# An antibody Fv against a Streptococcus dysgalactiae AMP-binding protein

## The covered surface

The binder covered a stretch of the Streptococcus dysgalactiae AMP-binding protein where a helix ends, turns through a loop and continues as a strand. The helix end and loop offered polar side chains and exposed backbone, while the strand and the nearby C-terminal residues were largely hydrophobic. Nothing here was measured: the structures were computed, and every effect on binding reflects how a predicted interface was rated.

Target sequence, possibly one domain of the protein: MAIDVTSLYNRRRDNRWDRVSVGDFLERVTYSYPNKEAIVAYEGAYAYQDFARLTYQEAENAANQFANSLLATGLERGDRVLLYCDNSSEAMIAKLGIAKAGLVVVPVNTMVALDVTAHIIELTEPKFVLADAEHVSTISGLLNEKGIEINVVIPLVEKFQMIVKILRLF

Starting Fv: VH: EVQLVQSGAEVKKPGESLKISCRGSGYTFTSFPIGWVRQMPGKGLEWMGIIIPSKGETRYSPSFQGQVTISADKSINTAYLQWSSLKASDTAMYYCARTQLGYVIAGNLEEYWGQGTLVTVSS VL: DIQMTQSPSSLSASVGDRVTITCRASQSILLGLNWYQQKPGKTPKLLIYAALFLASGVPSRFSGSGSGTDFTLTISSLQPEDFATYYCQQRYRKPRYSFGQGTKVEIK

Modelled complex:
């Protein structure tokens, strides 16, 4: 059964959610300006050509698809997802999708010292890791060294569409 | 190049103690777990347990908990499998392997195995 | 504990045959499954990791499929060097990365 994450964003009608989330903000802006460009990336800041220029509607659709795929894996609200990558269109969509799924993104810049990165991993104990392909070995090595078992390490930038398909297998 | 070199074959009597070794080279020893696998004569593979050398933390399969000791000395890049009192049923081939916790979807997974140590326990 | 059951226990096949070996987990292990090949007197060799992905240096005639509880190793065209015993192993939950009981592939 597919979960539609857009149903999670009616928080304005529920008193326990009296503040605007990033996902709620994106949905509201997309309603008003669906065809306006929201993400424009230069060469090297995207892996797929389709992600070079995204309208608000395209970004909303991609983020919802990513969020639904994450929820289908059995991740629970509040679970942490480590994002170990450089800035890119795919990384922005992943951050939005994680937030829309009610998960907690743990963004770690690849330029951060490895001992700081390892400390963050120990403190947050993420359930998923999304990493640029060139950094998968580094982050996997840190997880193994610290004895942290994470069932999935996925190359984000190189294989975004394959990631969505793989997540649906769960 | 990554290598795991195990200690030589052993012939023992029931009740004797034994410690076999697995020396890693060609990589940073503390960066990867070492697993131990038993194969009794004519039988399949059995996972015994795993050690995380950086922490000295060992995790045993239930059927091997309390039956063997897995340890490591990171100063000499060596993992150990140890019995305090051998039984005839401990006769088997024992492999060490440099491996990963869990599984990884992306990248090339490389797993390296030692050549095996044959342990024969007979009166 | 997660139990891994392989089928068949043994099979006979000729060079060039398509061979299929299955592995069933007692509960979902998502994609946490490895396949190994072991020839007599030799150490095991990793063939497939994460159910789907070919390990480095493994010929493309080997492939893996499945997720959850039902997994398949396929050899598209059996070669003389492929006569061996094949094992699946779950990698979903430590420390009990249990193996299946093995499938022996023999010359017909």
């Amino acid at each position: 059964m597919a979960i539609d994450v857009t149903s999670l964003y009616n928080r304005r009608r529920d008193n326990r959610w009296d503040r605007v989330s990033v996902g709620d903000f994106l949905e509201r802006v997309t309603y008003s300006y669906p065809n306006k460009e929201a993400i424009v990336a230069y060469e090297g800041a995207y892996a797929y050509q389709d992600f070079a220029r995204l309208t608000y509607q395209e970004a909303e659709n991609a983020a919802n698809q990513f969020a639904n795929s994450l929820l289908a894996t059995g991740l629970e609200r509040g679970d942490r997802v480590l994002l170990y990558c450089d800035n890119s269109s795919e990384a922005m969509i992943a951050k939005l999708g994680i937030a829309k799924a009610g998960l907690v993104v743990v963004p770690v810049n690849t330029m951060v010292a490895l001992d700081v990165t390892a400390h963050i991993i120990e403190l947050t104990e993420p359930k998923f890791v999304l990493a640029d392909a060139e950094h998968v070995s580094t982050i996997s090595g840190l997880l193994n060294e610290k004895g942290i078992e994470i069932n999935v390490v996925i190359p984000l930038v190189e294989k975004f569409q394959m990631i969505v398909k793989i997540l649906r297998l769960f | 190049e990554v290598q795991l070199v195990q200690s030589g074959a052993e012939v023992k009597k029931p009740g004797e103690s034994l410690k076999i070794s697995c020396r890693g080279s060609g990589y940073t020893f503390t960066s990867f777990p070492i697993g131990w696998v038993r194969q009794m004569p004519g039988k399949g593979l059995e996972w015994m347990g795993i050690i995380i050398p950086s922490k000295g933390e060992t995790r045993y399969s239930p059927s091997f908990q309390g039956q063997v000791t897995i340890s490591a000395d990171k100063s000499i890049n060596t993992a150990y499998l140890q019995w305090s009192s051998l039984k005839a049923s401990d006769t088997a081939m024992y492999y060490c392997a440099r491996t990963q916790l869990g599984y990884v979807i992306a990248g090339n997974l490389e797993e390296y195995w030692g050549q095996g140590t044959l342990v024969t326990v007979s009166s | 504990d997660i139990q891994m059951t392989q089928s068949p226990s043994s099979l006979s096949a000729s060079v060039g045959d398509r061979v299929t070996i299955t592995c069933r987990a007692s509960q979902s292990i998502l994609l946490g499954l490895n396949w190994y090949q072991q020839k007599p007197g030799k150490t095991p060799k990793l063939l497939i990791y994460a159910a789907l992905f070919l390990a480095s240096g493994v010929p493309s005639r080997f492939s893996g499929s499945g997720s959850g509880t039902d997994f398949t190793l396929t050899i598209s065209s059996l070669q003389p060097e492929d006569f061996a015993t094949y094992y699946c192993q779950q990698r979903y939950r430590k420390p009990r990365y249990s193996f299946g009981q093995g499938t022996k592939v023999e010359i017909k």

Residues are numbered sequentially along each chain, without an antibody numbering scheme. Binder residues are marked VH or VL, and unmarked residues belong to the target.

At the start, VH CDR-H1 and CDR-H2 lay against the target from N144 to G147, and CDR-H3 reached from N144 toward I154. VL met E149 through CDR-L3, and I166 and F170 through its other loops. A script chose the edits, and each variant was built on and compared with the template, the best design up to that point.

## CDR-L3 beside target E149 and N151

VL R91M left predicted binding about the same. The arginine had only grazed E149 and N151, and methionine made no lasting contact. E149 lost its hydrogen bond from VL Y97 but gained a salt bridge with VH R59, so the positive charge at VL 91 seemed dispensable. The edit was not kept.

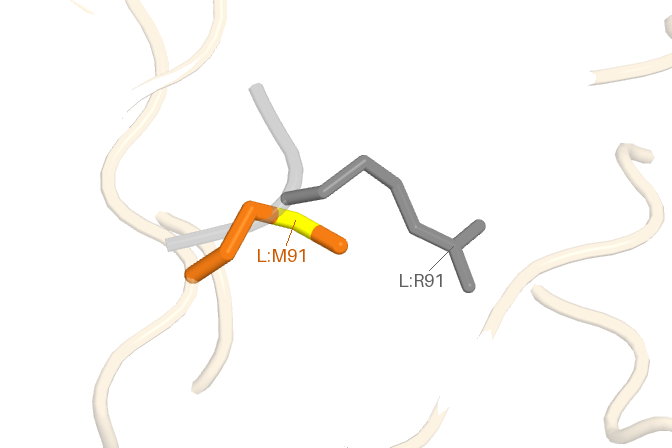
VL R91M, with no target residue near enough to draw; close-ups show the old side chain in gray, the new one in orange and target residues in blue. Only one of the repeated predictions is pictured each time, with dashes for its possible hydrogen bonds; only those that persist from model to model count as bonds in the text.

VL Y97L also made no appreciable difference to the prediction. Leucine has no hydroxyl and gave up the tyrosine's hydrogen bond to E149, but VH R59 and VL R96 both formed salt bridges with that glutamate. The carboxylate apparently could draw on several nearby partners. The template kept its tyrosine.

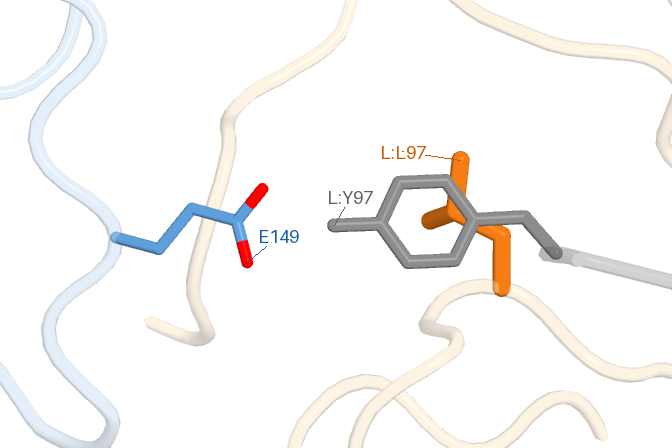
VL Y97L beside target E149.

VL Y92N gave a predicted gain and became the template. The tyrosine had brushed E149 and N151, and the smaller asparagine held no steady contact in this model. The VH R59 salt bridge with E149 appeared again, but it had also appeared in both neutral variants, so the contacts did not explain the gain.

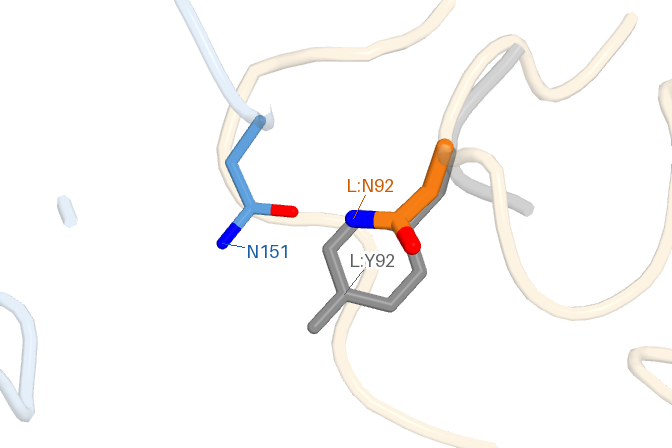
VL Y92N near target N151.

## VH along the target's loop and strand

VH I52Y was a far poorer predicted binder and was dropped. The CDR-H2 isoleucine had packed against G147, and with tyrosine the complex could not be placed with confidence. A glycine lets a partner come right up to the backbone, so there may have been no room for an aromatic ring.

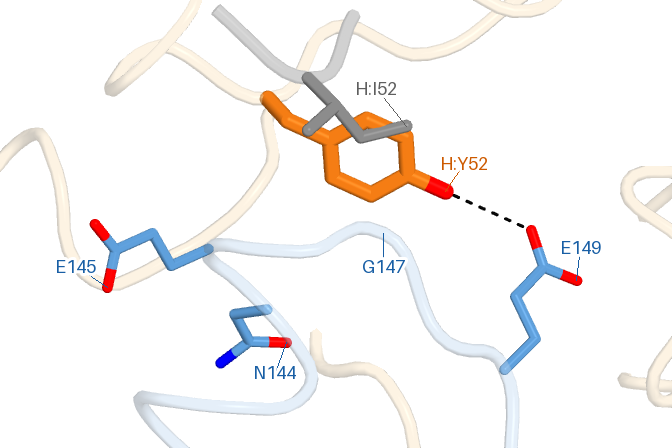
VH I52Y with target N144, E145, G147 and E149.

VH G102A produced a large predicted gain and was carried forward. This CDR-H3 glycine had made only glancing contact with E149, whereas alanine packed against I150. Further along the loop, VH Y103 formed a backbone-to-backbone hydrogen bond with V153, and VH V104 settled against V136 and P155. Packing was lost between VH Y103 and N151, VH I105 and I166, and VL L30 and F170.

Alanine adds a methyl group and narrows the conformations open to the backbone. It plausibly did two jobs here, covering a hydrophobic side chain and holding CDR-H3 in a shape that paired with the target's strand.

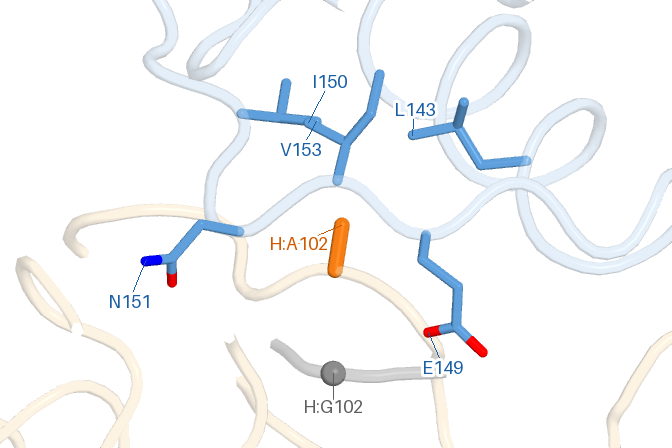
VH G102A among target L143, E149, I150, N151 and V153.

## CDR-H3 and the VL loops around the strand

VH I105F + VL L30H caused a large predicted loss, and neither edit was kept. Phenylalanine preserved the CDR-H3 backbone bond to V153 but packed on I154 and I166 in place of V152. In CDR-L1, the leucine had by then been nestled against G74, L75, K127 and F128, and the more polar histidine retained only L75. VH V104 also left P155, and VL Y97 lost its bond to E149. Either the added bulk or the thinner CDR-L1 packing could have been responsible.

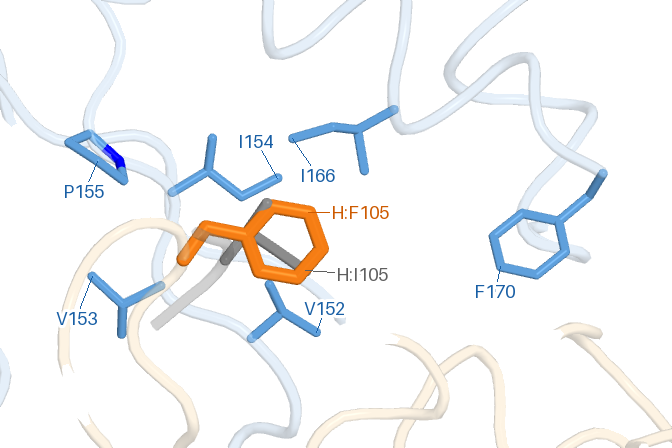
VH I105F with target V152, V153, I154, P155, I166 and F170.

VH Q100N + VL L52S was a better predicted binder and became the new template. The CDR-H3 glutamine had hardly reached N144, while asparagine, one methylene shorter, hydrogen-bonded to it. In CDR-L2, serine kept only a faint touch on F170, where leucine had packed. A better-placed amide is an appealing explanation, but neither edit was tested alone, so the credit belongs to the pair.

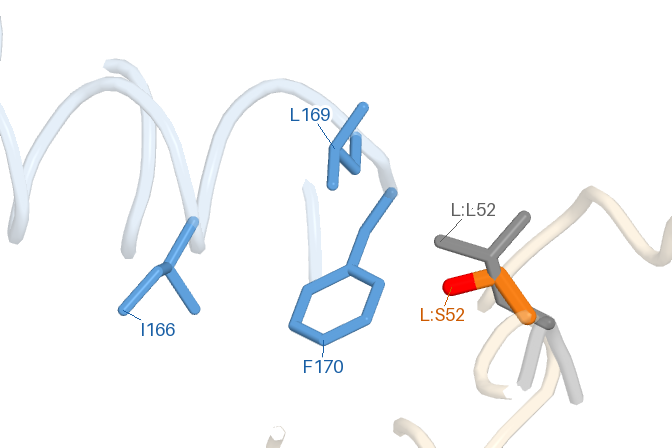
VL L52S near target I166, L169 and F170.

With VH Y103M + VH I105V, predicted binding was essentially unchanged, and the template stood. Both positions kept their backbone bonds to V153. Methionine added packing on V152, and valine covered V152 and I154 as isoleucine had. VH V104 lost its packing on V153, as did VL L31 on F170. Preserving the backbone pairing with compatible side chains may have been enough to hold the result level.

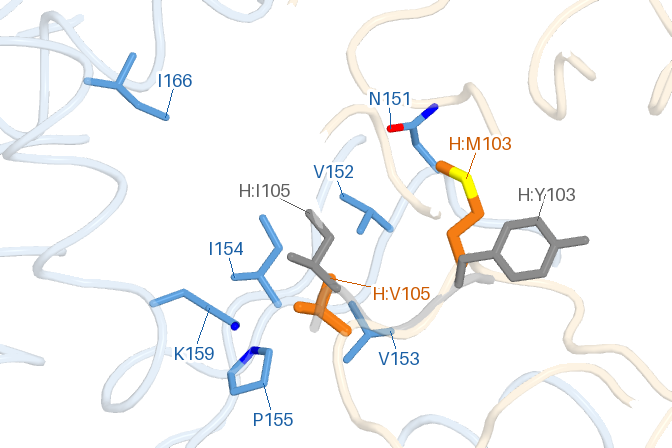
VH Y103M + VH I105V along target N151 to P155, with K159 and I166.

VL L30I led to a predicted loss and was discarded. Leucine had packed on G74, L75, K127, F128 and N151, while isoleucine packed only on L75 and made a backbone hydrogen bond to N151. The backbone bonds from VL I29 and VL L31 to N151 disappeared, along with the bond from framework VL S67 to the A72 backbone. The two side chains are equally large and similarly hydrophobic, so shape was the likely cause: isoleucine branches closer to the backbone and may have shifted CDR-L1.

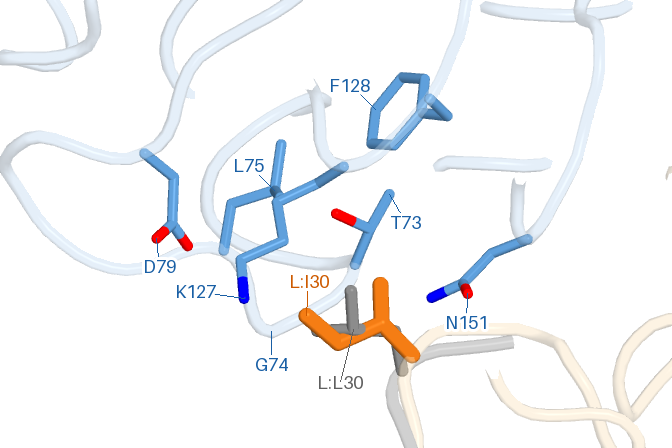
VL L30I with target T73, G74, L75, K127, F128 and N151.

VH Y103M alone was neutral in the prediction and was not adopted. Methionine kept the backbone bond to V153, which suggested that the aromatic ring mattered little. VH I105 gained packing on P155. On the other side of the balance, VH L101 lost its backbone bond to I150, VH V104 its packing on V153, and VL L31 its contact with F170.

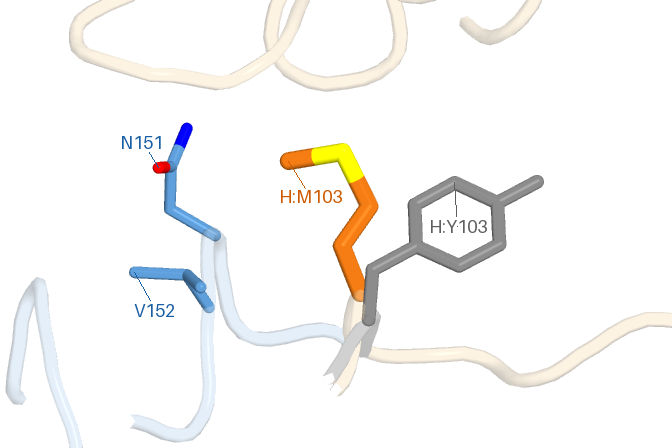
VH Y103M beside target N151 and V152.

VH E110T + VL L31I was a poorer predicted binder, so the template stayed. Neither residue at VH 110, in CDR-H3, touched the target steadily. VL L31 had packed on T73, F128, V152 and F170 and bonded to N151 through its backbone, and isoleucine kept only T73 and F128. This resembled the result at VL 30 and pointed toward CDR-L1, although an indirect effect of the VH edit could not be excluded.

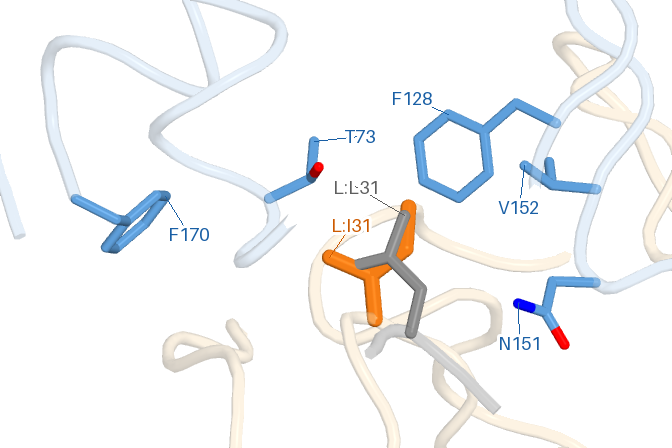
VL L31I with target T73, F128, N151, V152 and F170.

VH I105V by itself brought neither a predicted gain nor a loss, and isoleucine was retained. Valine reproduced the packing on V152 and I154 and the backbone bond to V153. Both side chains are beta-branched and suit an extended backbone, and the extra carbon of isoleucine seemed to add little.

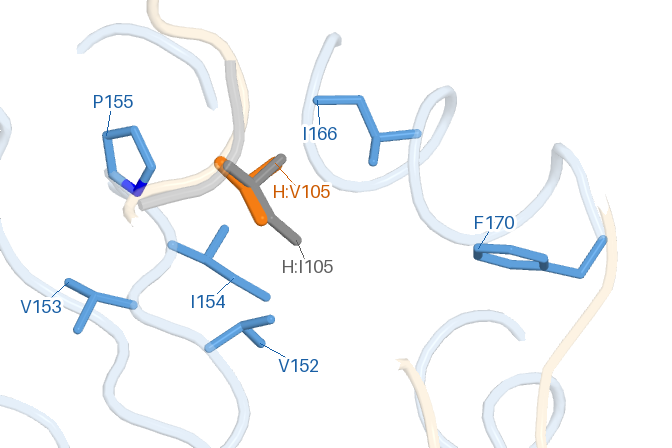
VH I105V against target V152, V153, I154 and P155.

VH T99I + VH Y103M came out about level with the template in predicted binding and was not kept. At the base of CDR-H3, isoleucine only skimmed N144, as threonine had, and methionine again held the backbone bond to V153. VH F32 gained packing on N144, while VH S31 lost its backbone bond and VH L101 its packing there. The contacts around N144 appeared to have been redistributed with no net benefit.

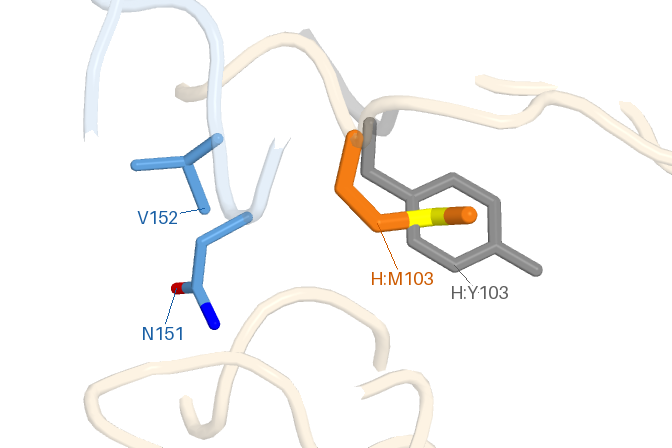
VH Y103M, from the variant that also carried VH T99I, beside target N151 and V152.

VL A50V did not noticeably change predicted binding and was left out. The CDR-L2 alanine had lightly touched V152 and F170, and the larger valine packed on V152. However, VL L31 lost its own packing on V152, and VH L101 lost that on N144. The valine may simply have taken over a surface that was already covered.

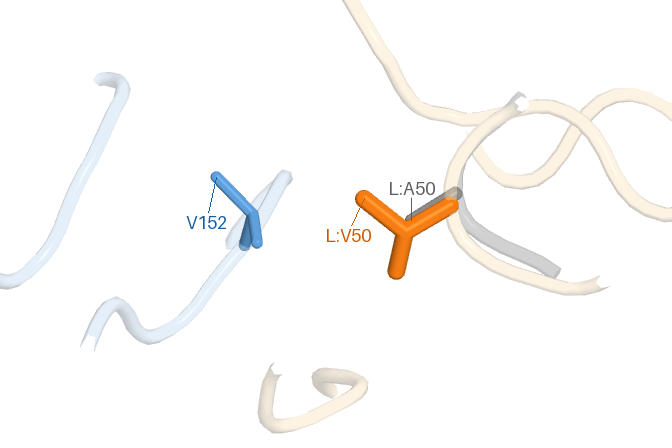
VL A50V next to target V152.

## The assembled interface

The best design carried VH Q100N + VH G102A + VL L52S + VL Y92N. It was a far better predicted binder than the starting Fv, and its interface was modelled with confidence. In this model, VL N92 hydrogen-bonded to N151, a contact absent when that edit was introduced.

Final Fv: VH: EVQLVQSGAEVKKPGESLKISCRGSGYTFTSFPIGWVRQMPGKGLEWMGIIIPSKGETRYSPSFQGQVTISADKSINTAYLQWSSLKASDTAMYYCARTNLAYVIAGNLEEYWGQGTLVTVSS VL: DIQMTQSPSSLSASVGDRVTITCRASQSILLGLNWYQQKPGKTPKLLIYAASFLASGVPSRFSGSGSGTDFTLTISSLQPEDFATYYCQQRNRKPRYSFGQGTKVEIK

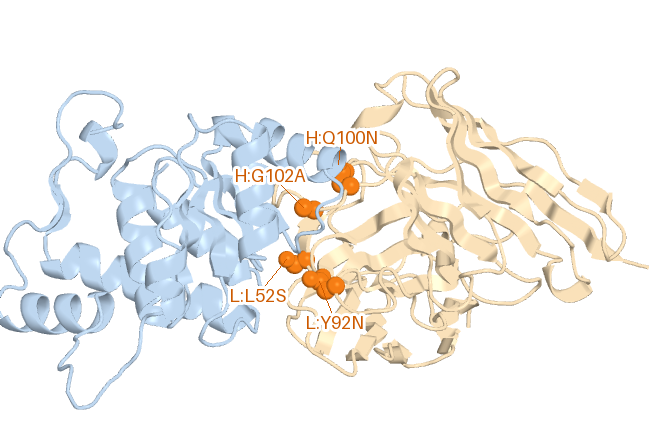
The whole final complex, with the target in pale blue, the binder in pale orange and the side chains that differ from the start as orange spheres.

## What this target wants from a binder

The predictions favored a CDR-H3 that followed the target from N144 to P155, pairing backbone to backbone with I150 through VH L101 and with V153 through VH Y103 and VH I105. Alanine at VH 102, against I150, gave the largest predicted gain. VH V104 supplied hydrophobic cover for V136 and P155. Tyrosine or methionine served at VH 103, and isoleucine or valine at VH 105.

On the VL side, the predictions favored leucine at positions 30 and 31, covering T73 to L75, F128, V152 and F170 while the CDR-L1 backbone bonded to N151. The evidence was firmer for VL 30, which was edited alone.

The polar surface was best met by short amides, with VH N100 at N144 (tested only together with VL S52) and VL N92 near N151. E149 accepted a changing set of arginine and tyrosine partners. CDR-H2 held the backbone from E145 to G147 through VH S54, VH K55 and VH R59, with the compact VH I52 against G147.

The predictions argued against tyrosine at VH 52 and isoleucine at VL 30, and against the pairs VH I105F + VL L30H and VH E110T + VL L31I. More hydrophobic side chains at VH 99 or VL 50 brought no predicted benefit. Overall, the models favored close fit and backbone pairing over added bulk.